# Side-chain replacements in a nanobody modelled against a MerR family regulator

## The starting design

The starting design was a 120-residue nanobody (VHH), modelled on a largely helical surface of a MerR family transcriptional regulator from Rhodococcus. Structures and effects alike came from prediction, and no binding was measured.

Target sequence, possibly a single domain: MRIGSLADAAGTTPRTVRHYHRLGLLGEPRRLSNGYREYTIDDVVRLMRIRWLADAGMPLGAIAAALDRSAPDGERRGRPI

Starting nanobody: EVQLVESGGGLVQPGGSLRLSCAASGFTISGDVMAWFRQAPGKEREFVAESFSGERPIYGASVVGRFTMSRDDSKNTVYLQMNSLRAEDTAVYYCAALVRPSSGRIKPYWGQGTLVTVSS

In silico complex, binder last:
Amino acid sequence: MRIGSLADAAGTTPRTVRHYHRLGLLGEPRRLSNGYREYTIDDVVRLMRIRWLADAGMPLGAIAAALDRSAPDGERRGRPI
Amino acid sequence: EVQLVESGGGLVQPGGSLRLSCAASGFTISGDVMAWFRQAPGKEREFVAESFSGERPIYGASVVGRFTMSRDDSKNTVYLQMNSLRAEDTAVYYCAALVRPSSGRIKPYWGQGTLVTVSS
């Protein structure tokens, strides 16, 4: 799905999604041959987790660290190449 | 209908322990994001813990090392084990879920809360 569909699914905006990319809260998605970002359902889940932690007053830097620590030992949840 | 029902709150002395339960109905908790939040009187809601499938639980800085979140899939229930309780842990504790229905739209749901009072 593209950035607009991701933002709509999570109840936010493409501007917020791009901001989270700049902060490292979202991993860089795979790109299509035309250069568009390709997002998955896992990106929706992660974005919604970021939003409800932020709504509860957790600073964005703390959210990034917390989500990285929750990954299984020796591996991050993500999309390698 | 998705429902979350918290229980196990009560009065406990500082240094004591409680175990909170959250019974889920209308969905199966496996594969969903489950969480605990709390709200003290006159304060903003605070994150306590989050459990997501295949990941270690996340804890708020104020409770890490003292609280443990777990689940029992056979009872469709999540738990919060609260140890070494302090007066500042006094709050209404809420269970929450990000429920992913078969239609693909993810939605947050909240329980009614259970009161925990830590006092001498």

Numbering runs sequentially along each chain rather than by an antibody scheme. Target residues are always labelled as such; all others belong to the nanobody.

The nanobody enclosed target Trp52 with Val33 and Ala35 of CDR1, Phe37 of the framework, Glu50 of CDR2, and Ala96 and Leu98 of CDR3. Glu50 and Glu55 formed salt bridges with target Arg49, and framework Phe47 lay against target Leu53 and Met58. On one flank, CDR3 reached target Ile41 and Met48; on the other, CDR2 met the stretch around target Ser70.

Each variant was built on, and compared with, the best design so far, called the template.

## Ala96→Gln and Lys107→Pro

In CDR3, Ala96 rested against target Trp52, while Lys107 only grazed target Met48. Replacing them with glutamine and proline was predicted to impair binding. The variant could not be placed reliably on the target. Glutamine may have crowded the tryptophan, or proline may have bent the loop unfavourably.

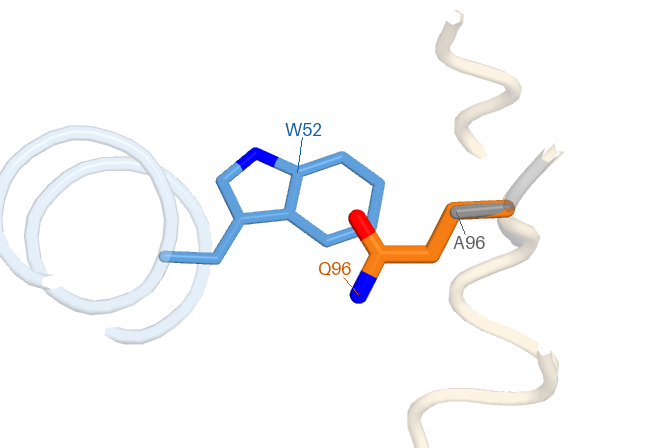
Ala96→Gln beside target Trp52, overlaid on the template's pose, with the old side chain gray, the new one orange and target residues blue. Only one of the repeated predictions is pictured each time, with dashes for its possible hydrogen bonds; the discussion ignores those that don't recur across predictions.

## Glu50→Ile and Arg100→Val

Glu50 paired with target Arg49 and hydrogen-bonded to target Trp52, and Arg100 in CDR3 touched target Ile41. With isoleucine and valine in their places, binding was predicted to be greatly impaired. No dependable pose emerged. Isoleucine can make neither of the glutamate's polar bonds, a plausible cause, although valine may have contributed.

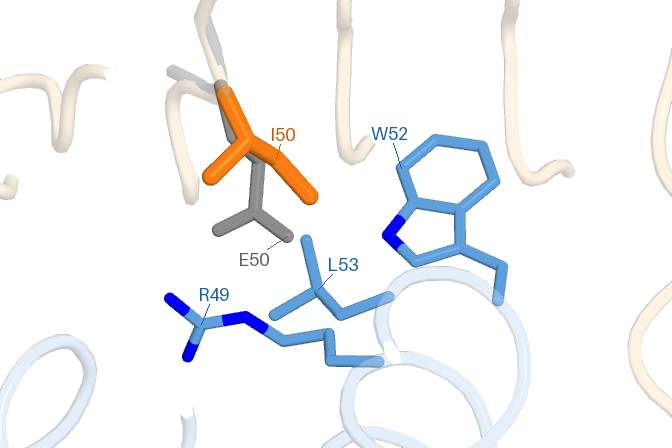
Glu50→Ile overlaid on the template's pose, with target Arg49, Trp52 and Leu53.

## Glu50→Asp and Ile58→Val

These replacements shortened two CDR2 side chains: Glu50, bonded to target Arg49 and Trp52, and Ile58, which lay on target Ala66, Leu67 and Ser70. The pair was predicted to impair binding, and the arrangement of the complex became uncertain. Charge and hydrophobic character were conserved, which suggested that reach mattered at one or both positions.

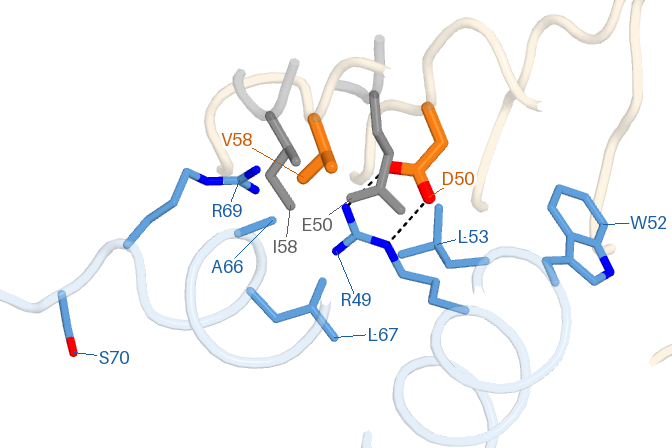
Glu50→Asp and Ile58→Val, with target Arg49, Trp52, Ala66, Leu67 and Ser70.

## Pro57→Ile and Ile106→Val

Pro57 in CDR2, which had no stable target contact, became isoleucine, and Ile106 in CDR3, which touched target Met48, became valine. The variant was predicted to improve binding and became the template.

Ile57 stayed clear of the target, but Val106 nestled among target Ile41, Val44, Val45 and Met48. Arg100 gained a salt bridge to target Asp42, and Glu55 reached target Ala71 as Arg56 lost its hydrogen bond there. The smaller valine probably let CDR3 settle onto this hydrophobic patch, though an indirect effect of Ile57 remained possible.

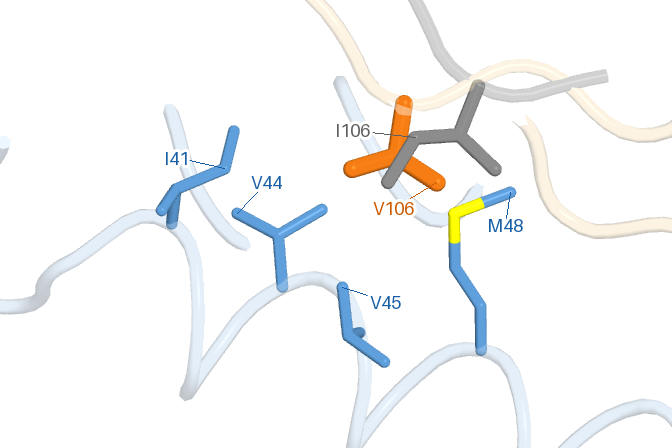
Ile106→Val with target Ile41, Val44, Val45 and Met48.

## Glu50→Arg and Leu98→Ile

Arginine replaced Glu50, the partner of target Arg49, and isoleucine replaced Leu98, which spanned target Met48, Arg49 and Trp52. A severe impairment of binding was predicted, with no trustworthy docking. Setting a positive charge opposite the target's arginine was the likelier cause.

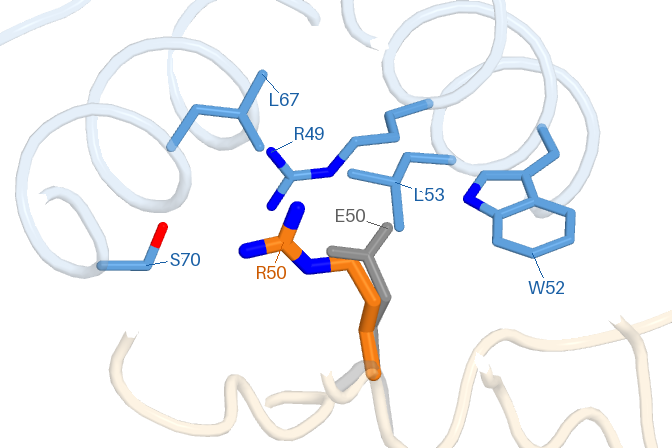
Glu50→Arg overlaid on the template's pose, with target Arg49, Trp52 and Leu53.

## Phe52→Arg and Ala96→Glu

Phe52 in CDR2 covered target Val45 and Arg49, and Ala96 adjoined target Trp52. Introducing arginine and glutamate, respectively, was predicted to impair binding sharply. The model found no convincing placement. Arg52 may have been repelled by target Arg49, while Glu96 would have pushed a larger, charged group into the tryptophan's enclosure.

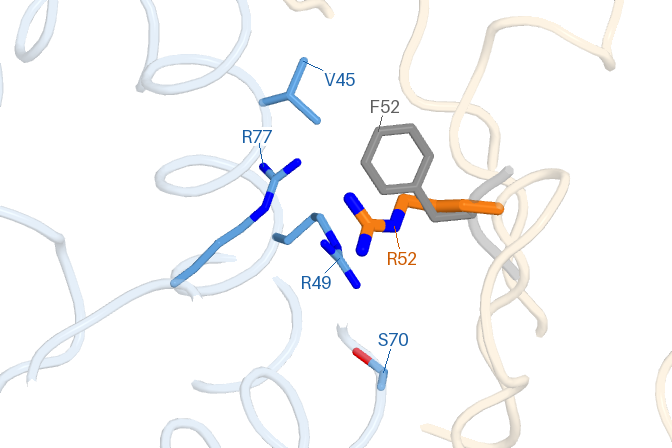
Phe52→Arg overlaid on the template's pose, with target Val45, Arg49 and Ser70.

## Arg56→Tyr and Arg100→Lys

Arg56 in CDR2 touched target Ser70 and shared a backbone hydrogen bond with it; Arg100 paired with target Asp42 and touched target Val45. Exchanging them for tyrosine and lysine was predicted to impair binding greatly.

Lys100 kept the salt bridge, and Tyr56 lay on target Arg69 and Ser70 without the backbone bond. Glu55 lost its bonds to target Arg49 and Ser70, and Glu50 no longer packed against target Trp52. The bulky ring may have displaced CDR2, although the lysine could not be excluded.

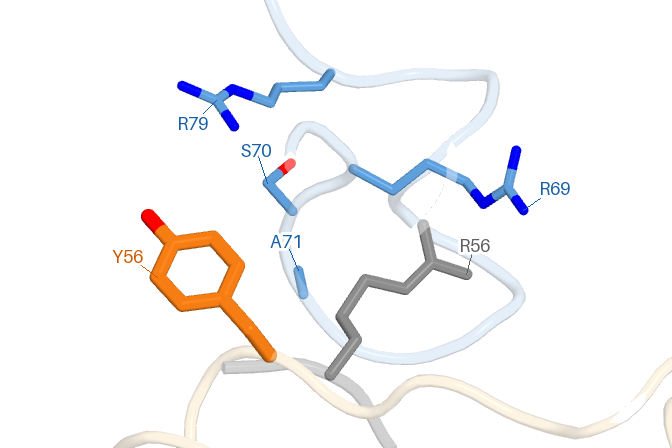
Arg56→Tyr with target Arg69, Ser70 and Ala71.

## Ala96→Ile and Pro108→Asn

Ala96, next to target Trp52, became isoleucine, and Pro108, which met target Met48 from the end of CDR3, became asparagine. Predicted binding was heavily impaired, and the pose was unresolved. Polar, charged and hydrophobic replacements of Ala96 had now all accompanied losses, suggesting a lack of room, though none was tested alone.

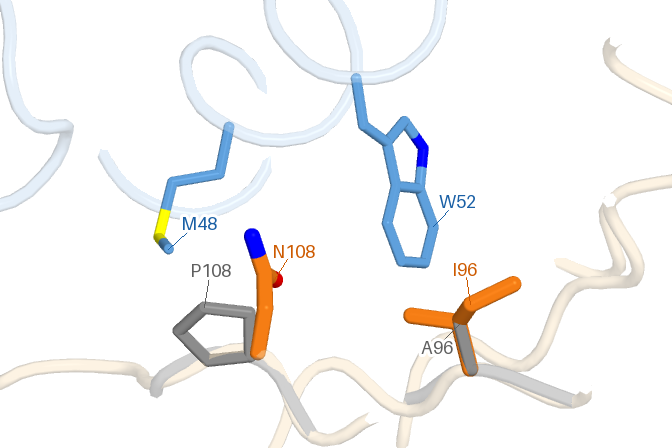
Ala96→Ile and Pro108→Asn overlaid on the template's pose, with target Met48 and Trp52.

## Arg56→Pro and Pro108→Lys

Proline replaced Arg56, with its backbone bond to target Ser70, and lysine replaced Pro108, which touched target Met48. Together they were predicted to improve binding, and both were carried forward.

Pro56 stayed against target Ser70 without the hydrogen bond, while Lys108 lay on target Trp52. Arg100 regained target Ile41, Arg105 formed a salt bridge with target Asp8, and Glu55 left target Ala71. Proline may have stiffened CDR2, and lysine's long chain suits an aromatic face; either could have accounted for the gain.

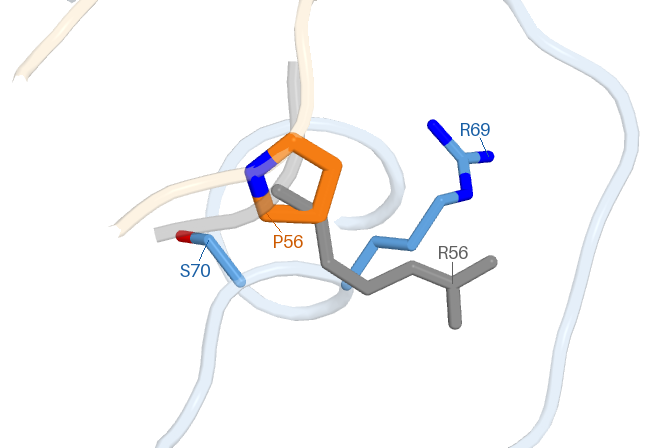
Arg56→Pro with target Arg69 and Ser70.

## Tyr59→Asn and Arg105→Ser

Tyr59 in CDR2 made no lasting target contact, whereas Arg105 in CDR3 paired with target Asp8. With asparagine and serine substituted, predicted binding was essentially unchanged, and the template was retained. Ser105 merely brushed target Ala9 and Val44, so the lost salt bridge had apparently contributed little.

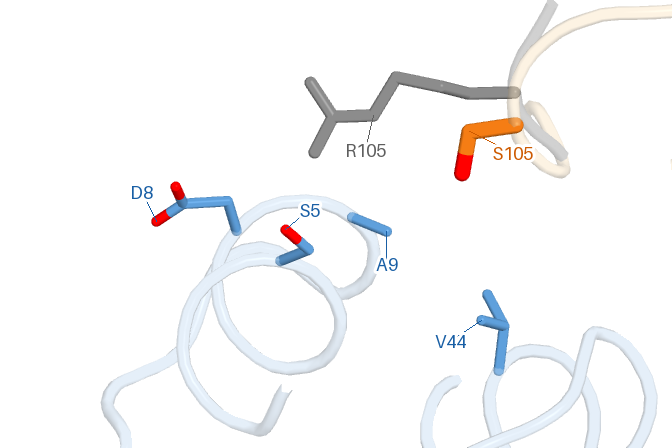
Arg105→Ser with target Asp8, Ala9 and Val44.

## Tyr59→Asn and Arg105→Asn

The non-contacting Tyr59 again became asparagine, as did Arg105, the partner of target Asp8. This variant was predicted to bind about as well as the template, which stayed in place. Asn105 rested on target Ala9. The result supported a permissive edge position, where solvent would be expected to weaken a charge pair.

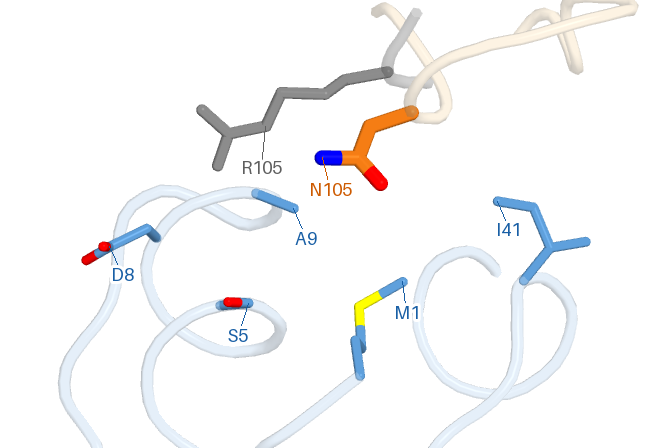
Arg105→Asn with target Ser5, Asp8 and Ala9.

## Glu50→Tyr and Lys108→Met

Glu50, bonded to target Arg49 and Trp52, became tyrosine, and Lys108, on the same tryptophan, became methionine. The combination was predicted to impair binding severely, leaving no well-defined complex. Tyrosine removed the negative charge and added bulk at the centre of the site, probably a greater disturbance than the methionine.

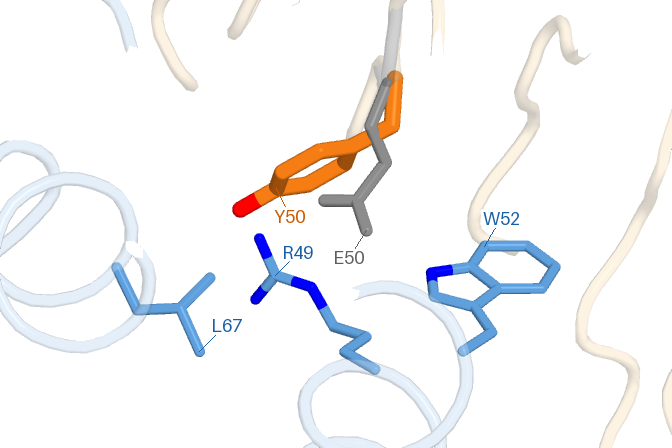
Glu50→Tyr overlaid on the template's pose, with target Arg49, Trp52 and Leu67.

## Glu50→Asp and Leu98→Ile

Glu50 and Leu98 both contacted target Arg49 and Trp52, with Leu98 also reaching target Met48. Their replacement by aspartate and isoleucine was predicted to impair binding.

Asp50 preserved both polar bonds but no longer packed against the tryptophan, and Ile98 added target Val45. Phe37 lost target Ala56, Phe52 lost target Val45, and Arg105 parted from target Asp8. The shorter acid or the differently branched Ile98 may have shifted the surrounding fit.

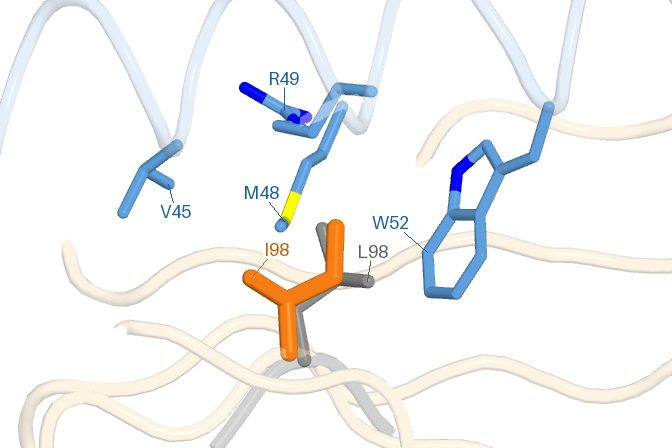
Leu98→Ile with target Val45, Met48, Arg49 and Trp52.

## Asp32→Asn and Pro101→Leu

Neither Asp32 in CDR1 nor Pro101 in CDR3 engaged the target consistently. Changing them to asparagine and leucine was predicted to improve binding, and this variant became the template. The new residues also stayed off the target, and Arg105 lost its salt bridge to target Asp8. The contacts did not explain the gain; altered loop conformation was one possibility.

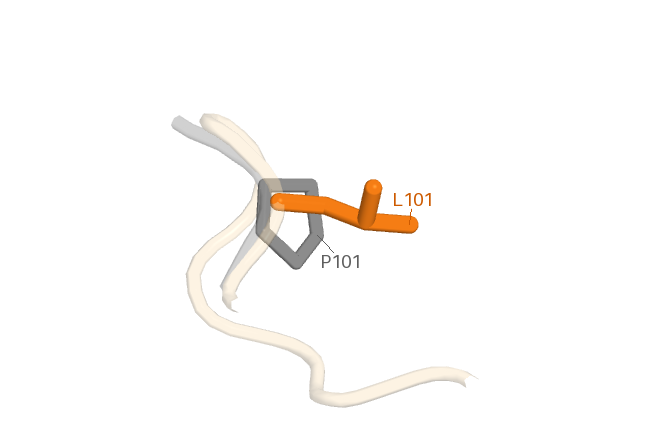
Pro101→Leu, with no target residue near enough to be drawn.

## Pro56→Leu and Leu98→Met

Pro56, against target Ser70, became leucine, and Leu98, across target Met48, Arg49 and Trp52, became methionine. The prediction was for impaired binding. Both residues kept their partners, while Glu55, Ile58 and Lys108 gained target Ala71, Ser70 and Met48, respectively. The contacts gave no reason for the decline, though both replacements added flexibility, which may have been costly.

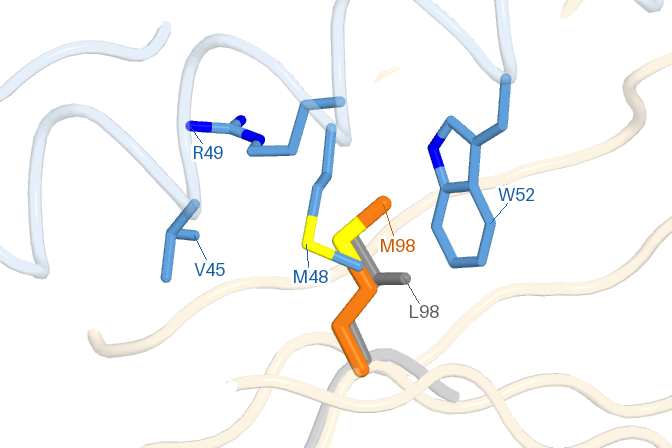
Leu98→Met with target Val45, Met48, Arg49 and Trp52.

## Ala97→Tyr and Arg100→Met

In CDR3, Ala97 scarcely reached target Trp52, while Arg100 touched target Ile41 and paired with target Asp42. Tyrosine and methionine at these positions were predicted to impair binding markedly. The nanobody had no reliable position on the target. Methionine could not sustain the salt bridge, and a large ring at the loop's base may have distorted CDR3.

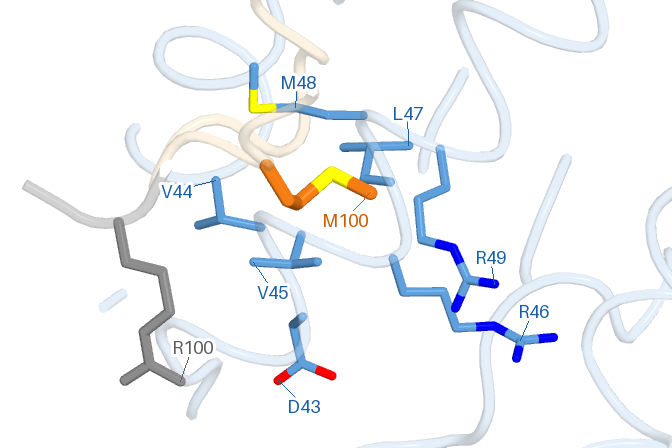
Arg100→Met overlaid on the template's pose, with target Val44, Val45, Met48 and Arg49.

## Phe52→Leu and Lys108→Pro

Phe52, over target Val45 and Arg49, became leucine, and Lys108, on target Trp52, reverted to proline. A large impairment of binding was predicted. Leu52 made only glancing contact with target Arg49, and Pro108 returned to target Met48. Packing was thus lost around both central target residues, and the two effects could not be separated.

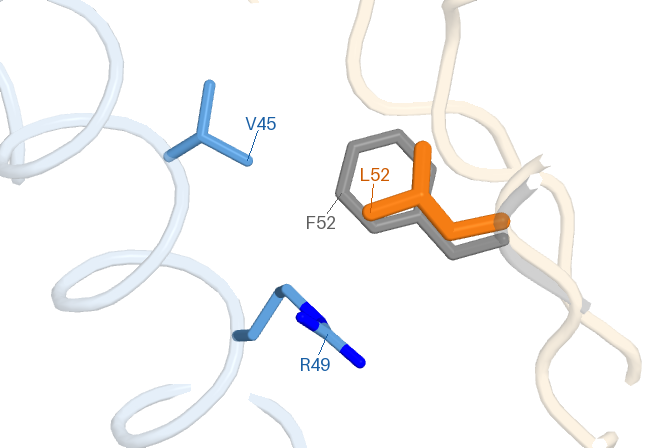
Phe52→Leu with target Val45 and Arg49.

## Phe52→Ala and Pro56→Ser

Alanine replaced Phe52, which covered target Val45 and Arg49, and serine replaced Pro56, beside target Ser70. Predicted binding remained about level, and the template was kept.

Ala52 hardly reached target Arg49, but Ser56 restored the backbone hydrogen bond to target Ser70. Ile58 gained target Leu67 and Ser70, and Glu55 gained target Ala71. Either these contacts offset the missing ring, or the ring mattered little and the preceding variant's decline owed more to Pro108.

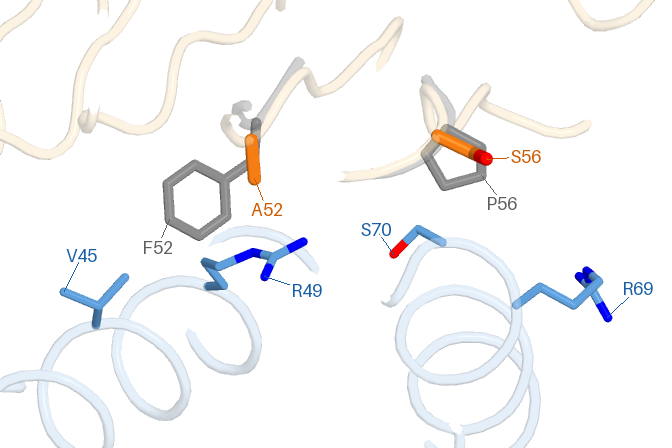
Phe52→Ala and Pro56→Ser, with target Val45, Arg49, Arg69 and Ser70.

## Gly54→Thr and Arg100→Trp

Gly54 in CDR2, with no persistent target contact, became threonine, and Arg100, which engaged target Ile41 and Asp42, became tryptophan. These replacements were predicted to impair binding. Trp100 lay on target Ile41 and Val45, and Thr54 stayed away from the target. Hydrophobic contact may not have compensated for the lost salt bridge, or threonine may have strained the CDR2 turn.

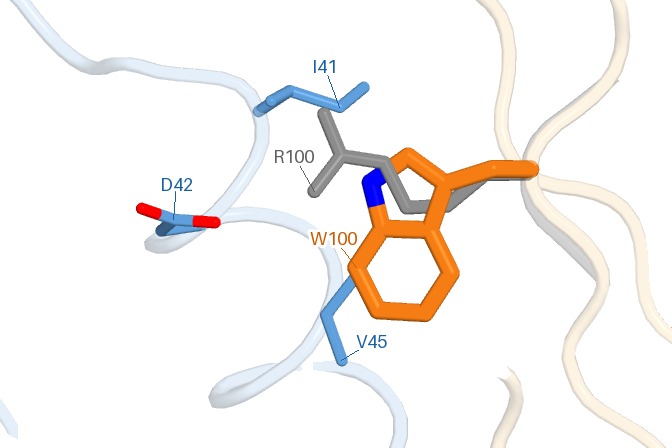
Arg100→Trp with target Ile41, Asp42 and Val45.

## The best design and the target's preferences

The best design carried Asp32→Asn, Arg56→Pro, Pro57→Ile, Pro101→Leu, Ile106→Val and Pro108→Lys. It was predicted to bind far better than the starting design, with a confidently modelled interface.

Final nanobody: EVQLVESGGGLVQPGGSLRLSCAASGFTISGNVMAWFRQAPGKEREFVAESFSGEPIIYGASVVGRFTMSRDDSKNTVYLQMNSLRAEDTAVYYCAALVRLSSGRVKKYWGQGTLVTVSS

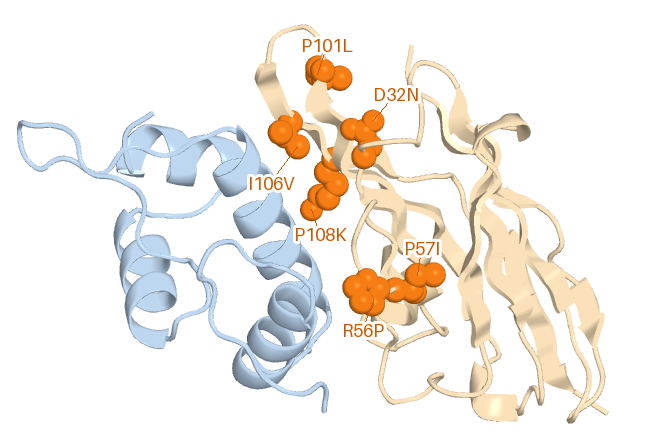
The whole final complex, with the target pale blue, the nanobody pale orange and side chains that differ from the start as orange spheres.

Because replacements came in pairs, preferences at single positions remained inferences. The predictions favoured a close enclosure of target Trp52 and Arg49, with glutamate at position 50 for charge and reach, alanine at 96 for its small size, and leucine at 98 and lysine at 108 for packing. Glu55 supplied further negative charge, while Val33, Ala35, Phe37 and Phe47 provided hydrophobic support that was never varied.

On the flanks, the predictions favoured a compact valine at 106 for the patch from target Ile41 to Met48, and arginine at 100 opposite target Asp42. Near target Ala66 and Ser70, they favoured isoleucine at 58 and a small proline or serine at 56. Positions 59 and 105 were tolerant, and Phe52 could give way to alanine when accompanied by Ser56.

The changes to avoid, as modelled, were removing or shortening the acid at 50, enlarging 96, replacing Leu98 or Arg100, and placing tyrosine or leucine at 56. Added contacts at the margins did not by themselves signal better predicted binding.